Q: What surface does this nanobody cover on ArsD, the arsenical resistance operon transcriptional repressor from Bacillota?

The target sequence is: MENQTKTKIIVYGLKNDAPAQSGGCGCGPEGCGPQATMGEMYDEMVADLSGKMDNLEFEFIDVMENDLDDESEVVDLMKKEFPIPYVQINDKLRFYGGISSQAIYNDITKA

The starting nanobody is: DVQLQASGGGSVQAGGSLRLSCVASQNVSNFLAIGWYRQVPGSQRERVALIINAVIFYAGSVEGRFTISRDNAKNSIYLQMNNLKPEDSAVYYCRANLGRSYWGQGTQVTVSS

Predicted structure:
């Protein structure tokens, strides 16, 4: 039986800004030099995961350029001052403060 | 809804300073994000400064010269503008976001060389 279920990955953040929280040197392969913007981090994640997996859908939502649902988990996390970017997988917020392709891959492939 | 009242604009010579104020109709501690934007006629409104999740972002052209802040006791948002340049001349708008954005009316800043 062919069942093509797509996994939706949505990142909420500021497209043209780097995360303020560095987490020390939690940088990607480019090290701690010029910081990638959240949009660039998103693009790197898309490229990496697309090379490893099929049936993914991706979206970046800039939180200042889009209306957010007042009752959404995203708004709740923002009120609690959890650091952006946020990673939502299949309508559940799974990660915050960064975009890790490995963490997302592991979350999607868990049995 | 949120109402925002901006003030503090005016004319100054290059190198001068101005402080913009924006008074909100409700508690500014409830805002998800607070910002200042500026617009020159014929151009798109551009972001100058933003506070979101207690983190501050500045446009590169104003970093080191402008400071955004808020005073919860006065329900106010401020933009301190130092070492002003003619290129800073614009209408300045405050913005508050509670899931959607609300804008103040503009206040004119004019910097003479």

A: It covers a mostly loop-built surface that mixes hydrophobic and acidic side chains. The binder's CDR1 reaches a target helix bearing Val75, Met78 and Lys79. CDR2 spreads from target Leu14, Asp17 and Ala20 across to Glu81 and Phe82, while CDR3 follows the target loop from Met64 to Leu68. Numbering runs sequentially along each chain, without an antibody scheme. All structures and binding effects here are computed predictions, not experimental measurements.

Q: If we introduce R95M in CDR3, should we expect the binder to improve?

A: No, expect a large decline. Binder Arg95 lies against target Met64 and hydrogen bonds to its backbone. Methionine cannot donate that bond and only grazes Met64, so a long, greasy side chain seems insufficient here. The starting design remains the incumbent, meaning the best so far.

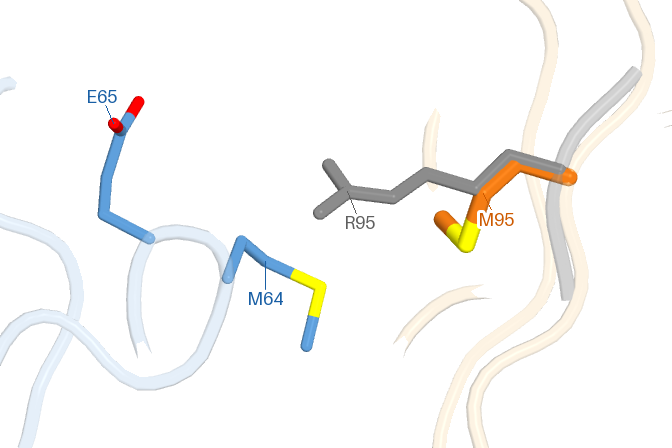
R95M beside target Met64 and Glu65, with the old side chain in gray, the new one in orange and target residues in blue. In every panel, a dashed line is a polar contact in that particular model; the text goes by what most predictions agree on, which may be fewer bonds.

Q: What does R95Y do to the strength of the complex?

A: It is predicted to weaken it greatly. No reliable placement emerges, so tyrosine's contacts are unknown. A rigid ring may be unable to reproduce arginine's flexible reach to the target's Met64 backbone.

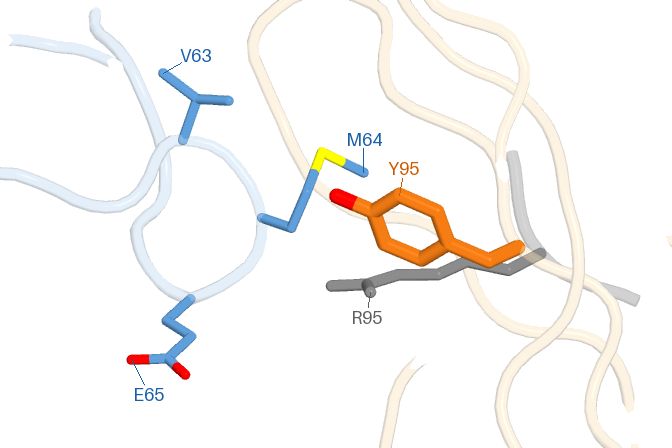
R95Y with target Val63, Met64 and Glu65.

Q: Would the L50N variant, in CDR2, outcompete the incumbent?

A: No, it is predicted to lose by a wide margin. Binder Leu50 touches target Leu14 and Met64, whereas asparagine keeps only Met64. Neighbours adjust: binder Tyr37 gains Met64, Arg47 bonds to the target's Asn16 backbone, and Ile52 trades Met78 for Leu14, but binder Asn97 loses Met64. Placing a polar amide among hydrophobic side chains probably costs more than these shifts recover.

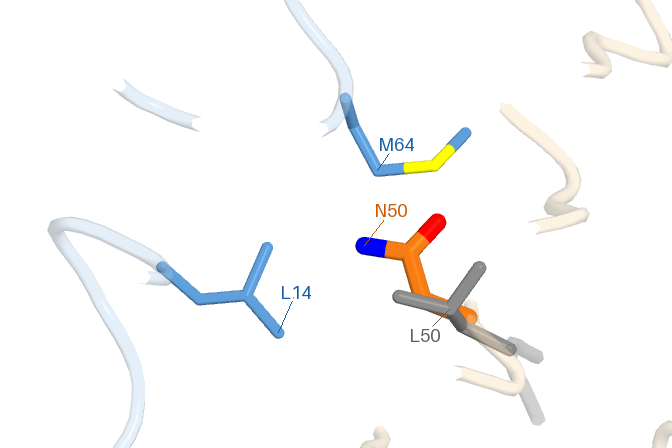
L50N with target Leu14 and Met64.

Q: Does F57M/L98T make the binder stick better?

A: Yes, predicted binding improves, and this becomes the incumbent. In CDR2, Met57 keeps phenylalanine's contacts with target Leu14 and Asp17. In CDR3, Thr98 only skims target Asp70, as leucine does. Meanwhile, binder Ile52 gains target Leu14 and Met64, and Leu50 gives up Leu14. Flexible methionine might let CDR2 settle differently, and threonine might suit an exposed spot near an acid, but neither mutation can be credited alone.

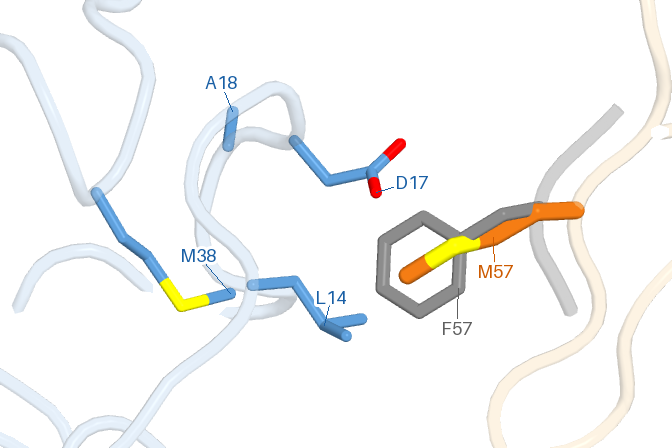
F57M with target Leu14, Asp17, Ala18 and Met38.

Q: Should we expect an improvement from L32K/S101D, in CDR1 and CDR3?

A: No, expect a steep decline. Binder Leu32 rests against Val75, Met78 and Lys79 on the target helix. The variant binds in a different modelled orientation, with Lys32 forming a salt bridge to target Asp67 instead. Asp101 keeps serine's faint contact with target Met64 but loses the one with Asp67. Either a charge at the hydrophobic patch or an acid near the acidic loop could be responsible.

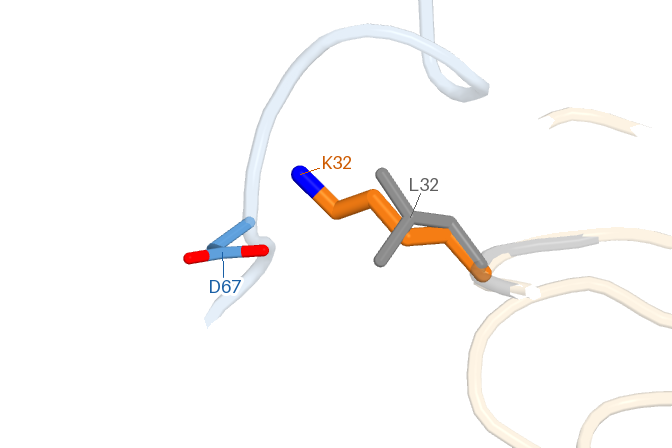
L32K with target Asp67, the old binder superimposed on the new pose.

Q: How does R95K/S101T affect the strength of the complex?

A: It weakens it sharply in the prediction. In this incumbent, binder Arg95 also forms a salt bridge with target Glu65, and lysine keeps that along with the Met64 contact and backbone bond. Thr101 adds a hydrogen bond from its backbone to target Asp67. Elsewhere, binder Leu50 regains target Leu14 and Asn97 bonds to the Val63 backbone, but Ile52 loses Leu14 and Met64, and Asn53 loses its bond to the Phe82 backbone. Those CDR2 losses may matter, though this design cannot separate the mutations.

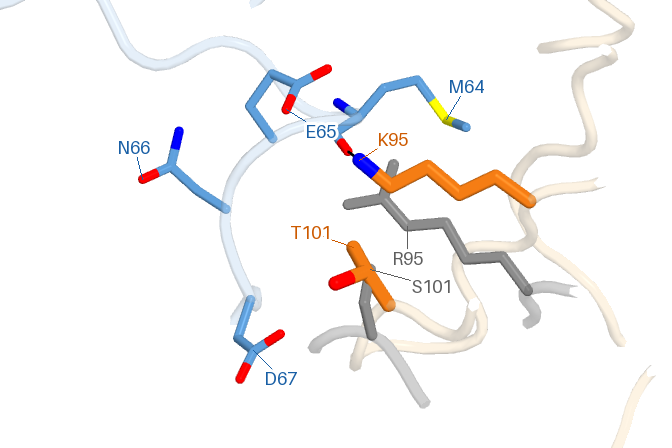
R95K/S101T with target Met64, Glu65, Asn66 and Asp67.

Q: Would A33L/L50I beat the incumbent for the target?

A: No, it is expected to fall far behind, with no dependable binding geometry. Binder Ala33, in CDR1, and Leu50 both sit against target Met64. Leucine adds bulk at one position and isoleucine moves a branch nearer the backbone at the other, so either might crowd the methionine.

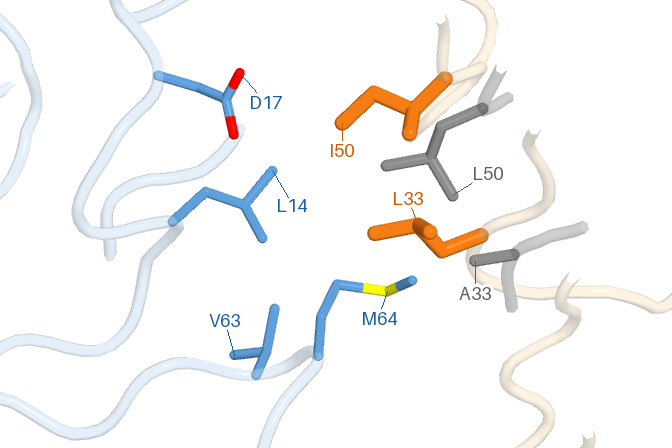
A33L/L50I with target Leu14, Asp17, Val63 and Met64.

Q: Does R95L/G99D tighten binding?

A: No, predicted binding is much worse, and the complex cannot be modelled with confidence. Leucine cannot supply Arg95's hydrogen bond or salt bridge. Binder Gly99 bonds backbone to backbone with target Leu68, and aspartate there would bring negative charge near target Asp70. Both are plausible liabilities.

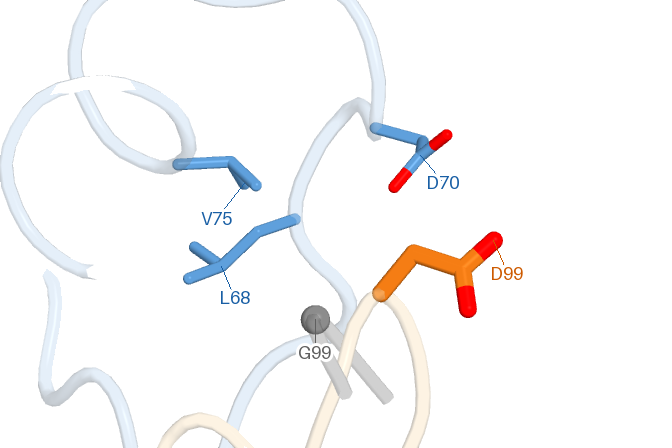
G99D with target Leu68, Asp70 and Val75.

Q: If we introduce I52F in CDR2, should the binder improve?

A: No, expect a decline. Phenylalanine keeps isoleucine's contacts with target Leu14, Met64 and Met78, and adds Val63 and Ile84. However, binder Leu32 loses target Val75, and binder Val55 loses target Ala20. The ring suits the hydrophobic chemistry but may prop the surrounding loops away, so touching more residues need not mean a better fit.

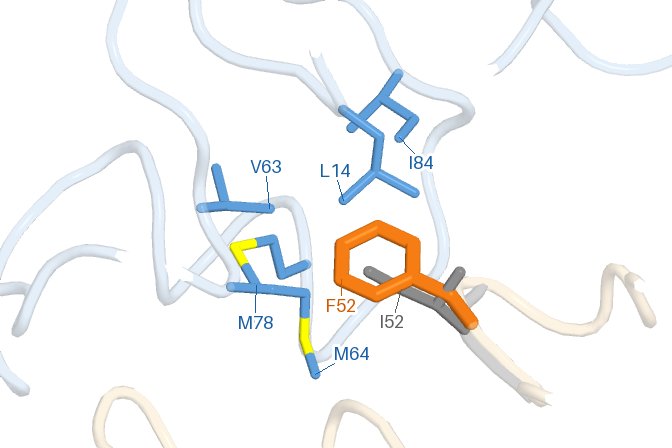
I52F with target Leu14, Val63, Met64, Met78 and Ile84.

Q: What does I52Y/A54M do to the complex?

A: It is predicted to weaken it severely, leaving no trustworthy arrangement to inspect. Tyrosine would bring a ring and a hydroxyl into Ile52's hydrophobic site. Methionine would enlarge binder Ala54, which only brushes target Glu81. Crowding is conceivable at either position.

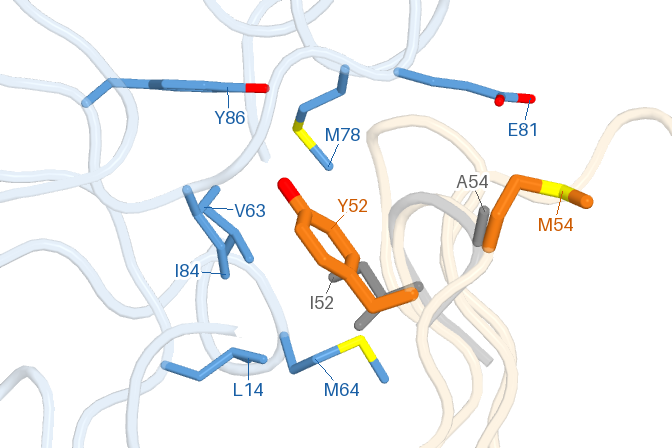
I52Y/A54M with target Leu14, Val63, Met64, Met78, Glu81, Ile84 and Tyr86.

Q: Would L32I outcompete the incumbent?

A: Plausibly not; they look evenly matched in the prediction, so Leu32 stays. Isoleucine holds target Met78 and Lys79 but lets go of Val75, while binder Asn97 gains a bond to the target's Val63 backbone. The helix seems to tolerate a different shape when size and hydrophobicity are preserved.

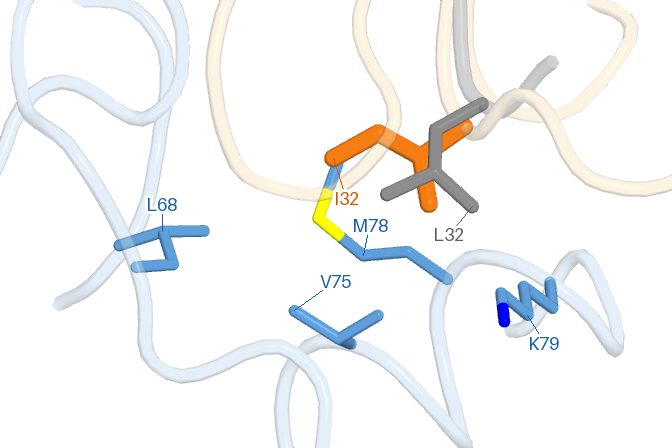
L32I with target Leu68, Val75, Met78 and Lys79.

Q: Does T98V/G99I give the binder a better grip?

A: No, the predicted grip is far worse. Val98 loses threonine's slight contact with target Asp70. Ile99 keeps the backbone bond to target Leu68 and now leans against Asp70. The contacts hardly explain so large a drop. Hydrophobic groups may be poor neighbours for the acid, or CDR3 may need glycine's backbone freedom.

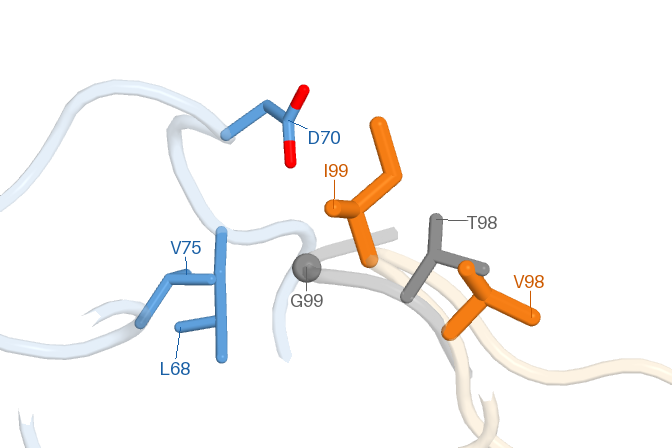
T98V/G99I with target Leu68, Asp70 and Val75.

Q: If we introduce R95K alone, should we expect an improvement?

A: No, expect a large decline, which shows that the earlier drop does not require S101T. Lysine again retains the interactions with target Met64 and Glu65. Binder Ile52 loses Met64, while Leu50 gains Leu14, Asn97 bonds to the Val63 backbone, and the Ser101 backbone bonds to Asp67. These shifts give no clear explanation. Arginine's broad, flat guanidinium group may offer a fit that lysine's amine cannot match despite the same charge.

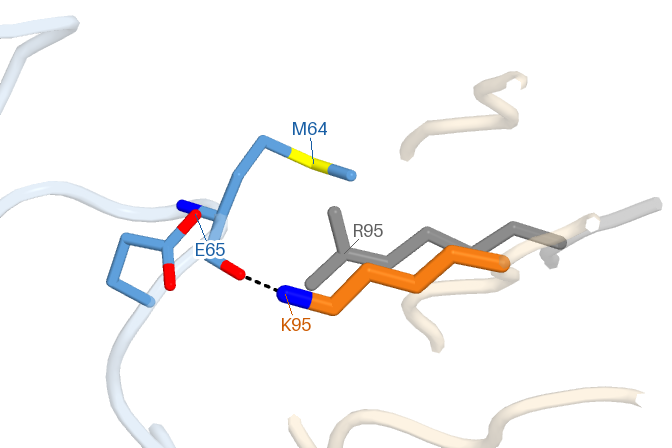
R95K with target Met64 and Glu65.

Q: What does R95N do to binding strength?

A: It reduces it greatly in the model. Short, neutral asparagine loses the bond to the target's Met64 backbone and the Glu65 salt bridge, and scarcely reaches Met64. Binder Ile52 loses Leu14 and Met64, and Asn97 loses Met64. New bonds from Asn97 to the target's Val63 and Asn66 backbones, and Leu50's return to Leu14, apparently cannot compensate.

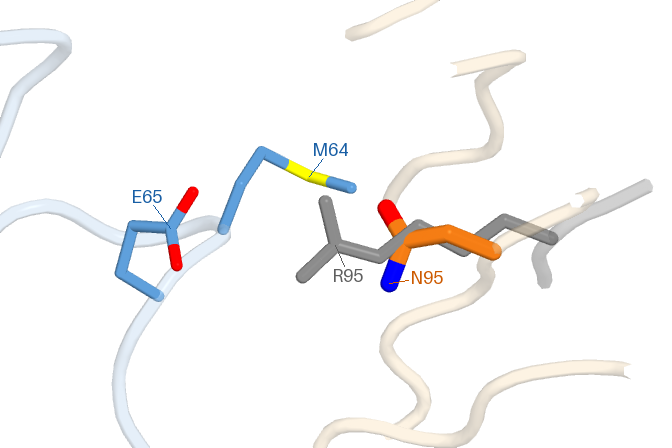
R95N with target Met64 and Glu65.

Q: Would the L32D variant win against the incumbent?

A: No, it is predicted to lose heavily, with no convincing docked structure. Target Lys79 might look like a partner for aspartate, but binder Leu32 also covers Val75 and Met78. Together with the tolerance of isoleucine, this suggests that the helix favors hydrophobic cover.

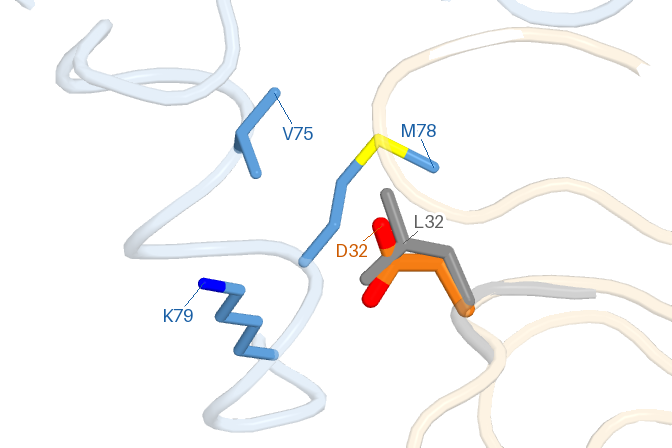
L32D with target Val75, Met78 and Lys79, the variant superimposed on the earlier design's pose.

Q: Does A33G make the binder hold on better?

A: No, predicted binding is much worse. Without alanine's methyl group, the contact with target Met64 nearly vanishes, although binder Ala54 moves against target Glu81 and Ser101 bonds to the Met64 backbone. The methyl probably fills a small space beside the methionine, and glycine may also loosen CDR1.

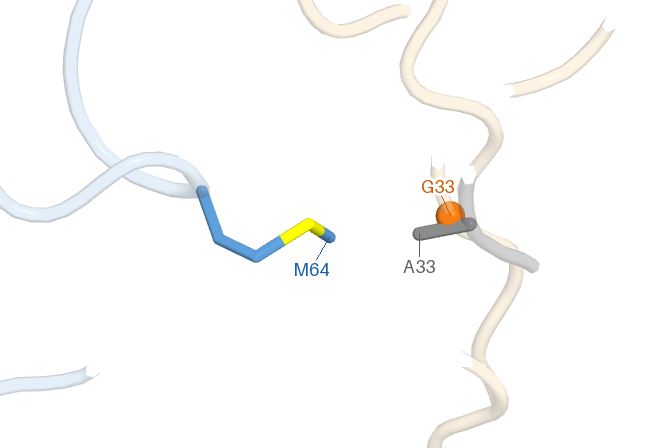
A33G with target Met64.

Q: Should we expect G99M/S101T to improve the binder?

A: No, expect a large decline. Met99 preserves the backbone bond to target Leu68 and adds side-chain contact with Leu68 and Asp70. Thr101 loses serine's light touch on target Asp67, and binder Arg100 stops nestling against that residue. Every replacement of Gly99 so far fares badly, which hints that glycine shapes this loop, but each comes with another mutation.

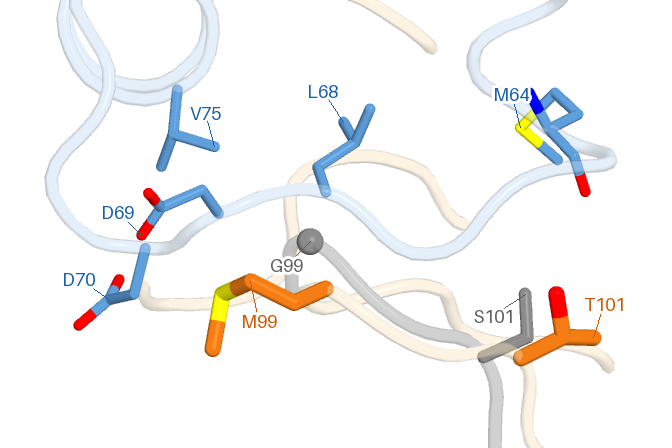
G99M/S101T with target Met64, Leu68, Asp69, Asp70 and Val75.

Q: What does N53V, in CDR2, do to the strength of the complex?

A: It is predicted to strengthen it, and the variant becomes the incumbent. Binder Asn53 touches target Glu81 and hydrogen bonds to the Phe82 backbone. Valine gives up that bond, keeps Glu81 and gains Met78. Extending hydrophobic cover over Met78, which binder Leu32 and Ile52 also touch, seems worth more than a hydrogen bond for which water can compete.

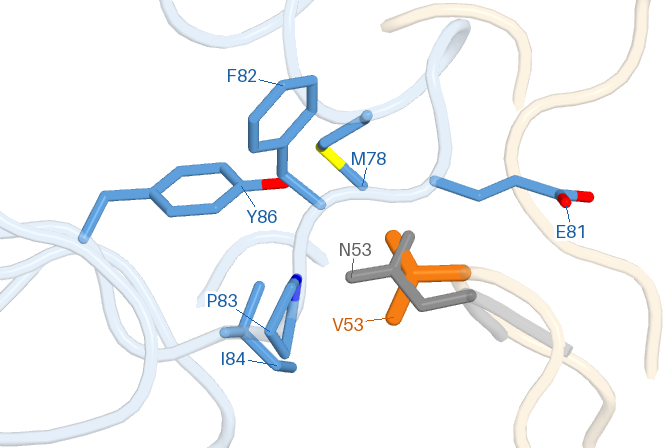
N53V with target Met78, Glu81, Phe82, Pro83, Ile84 and Tyr86.

Q: Would adding A54V outcompete this incumbent?

A: No, it is expected to lose by a lot. Binder Ala54 now rests against target Glu81, and valine does the same, so the contacts do not explain the drop. A branched side chain might strain the CDR2 turn.

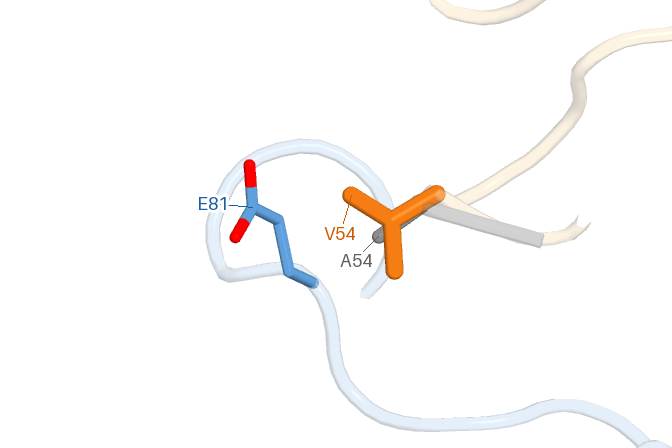
A54V with target Glu81.

Q: Which design comes out best overall?

A: The one carrying N53V/F57M/L98T, which is predicted to bind better than the start and has a confidently modelled interface.

Its sequence is: DVQLQASGGGSVQAGGSLRLSCVASQNVSNFLAIGWYRQVPGSQRERVALIIVAVIMYAGSVEGRFTISRDNAKNSIYLQMNNLKPEDSAVYYCRANTGRSYWGQGTQVTVSS

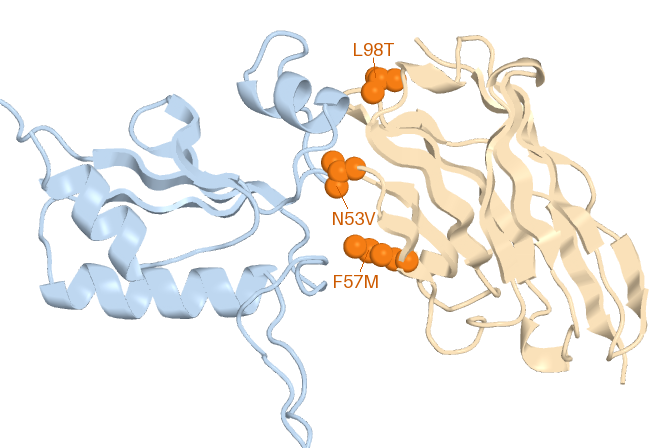
The whole final complex, with the target in pale blue, the binder in pale orange and the side chains that differ from the start as orange spheres.

Q: What does this target want from a binder?

A: The predictions favor closely fitted hydrophobic side chains around target Leu14, Met64 and Met78. On the binder, that means alanine at 33, leucine at 50, isoleucine at 52 and valine at 53, with leucine or isoleucine at 32 against the helix. Binder Met57, lying over target Leu14 and Asp17, is favored together with Thr98, though their separate contributions are unknown.

Along the target's acidic loop, the predictions favor arginine specifically at binder position 95, where it engages Met64 and Glu65. Glycine is the safest choice at 99, beside the Leu68 backbone. Binder Arg47 pairs with target Asp17 and Arg100 lies against Asp67, but neither is tested by mutation.

The predictions argue against charged or polar groups at binder positions 32 and 50, aromatic rings at 52, shrinking Ala33, enlarging Ala54, and replacing Arg95, even with lysine. They also caution against bulk added merely to gain contacts, since this surface appears to reward side chains that fit without displacing their neighbours.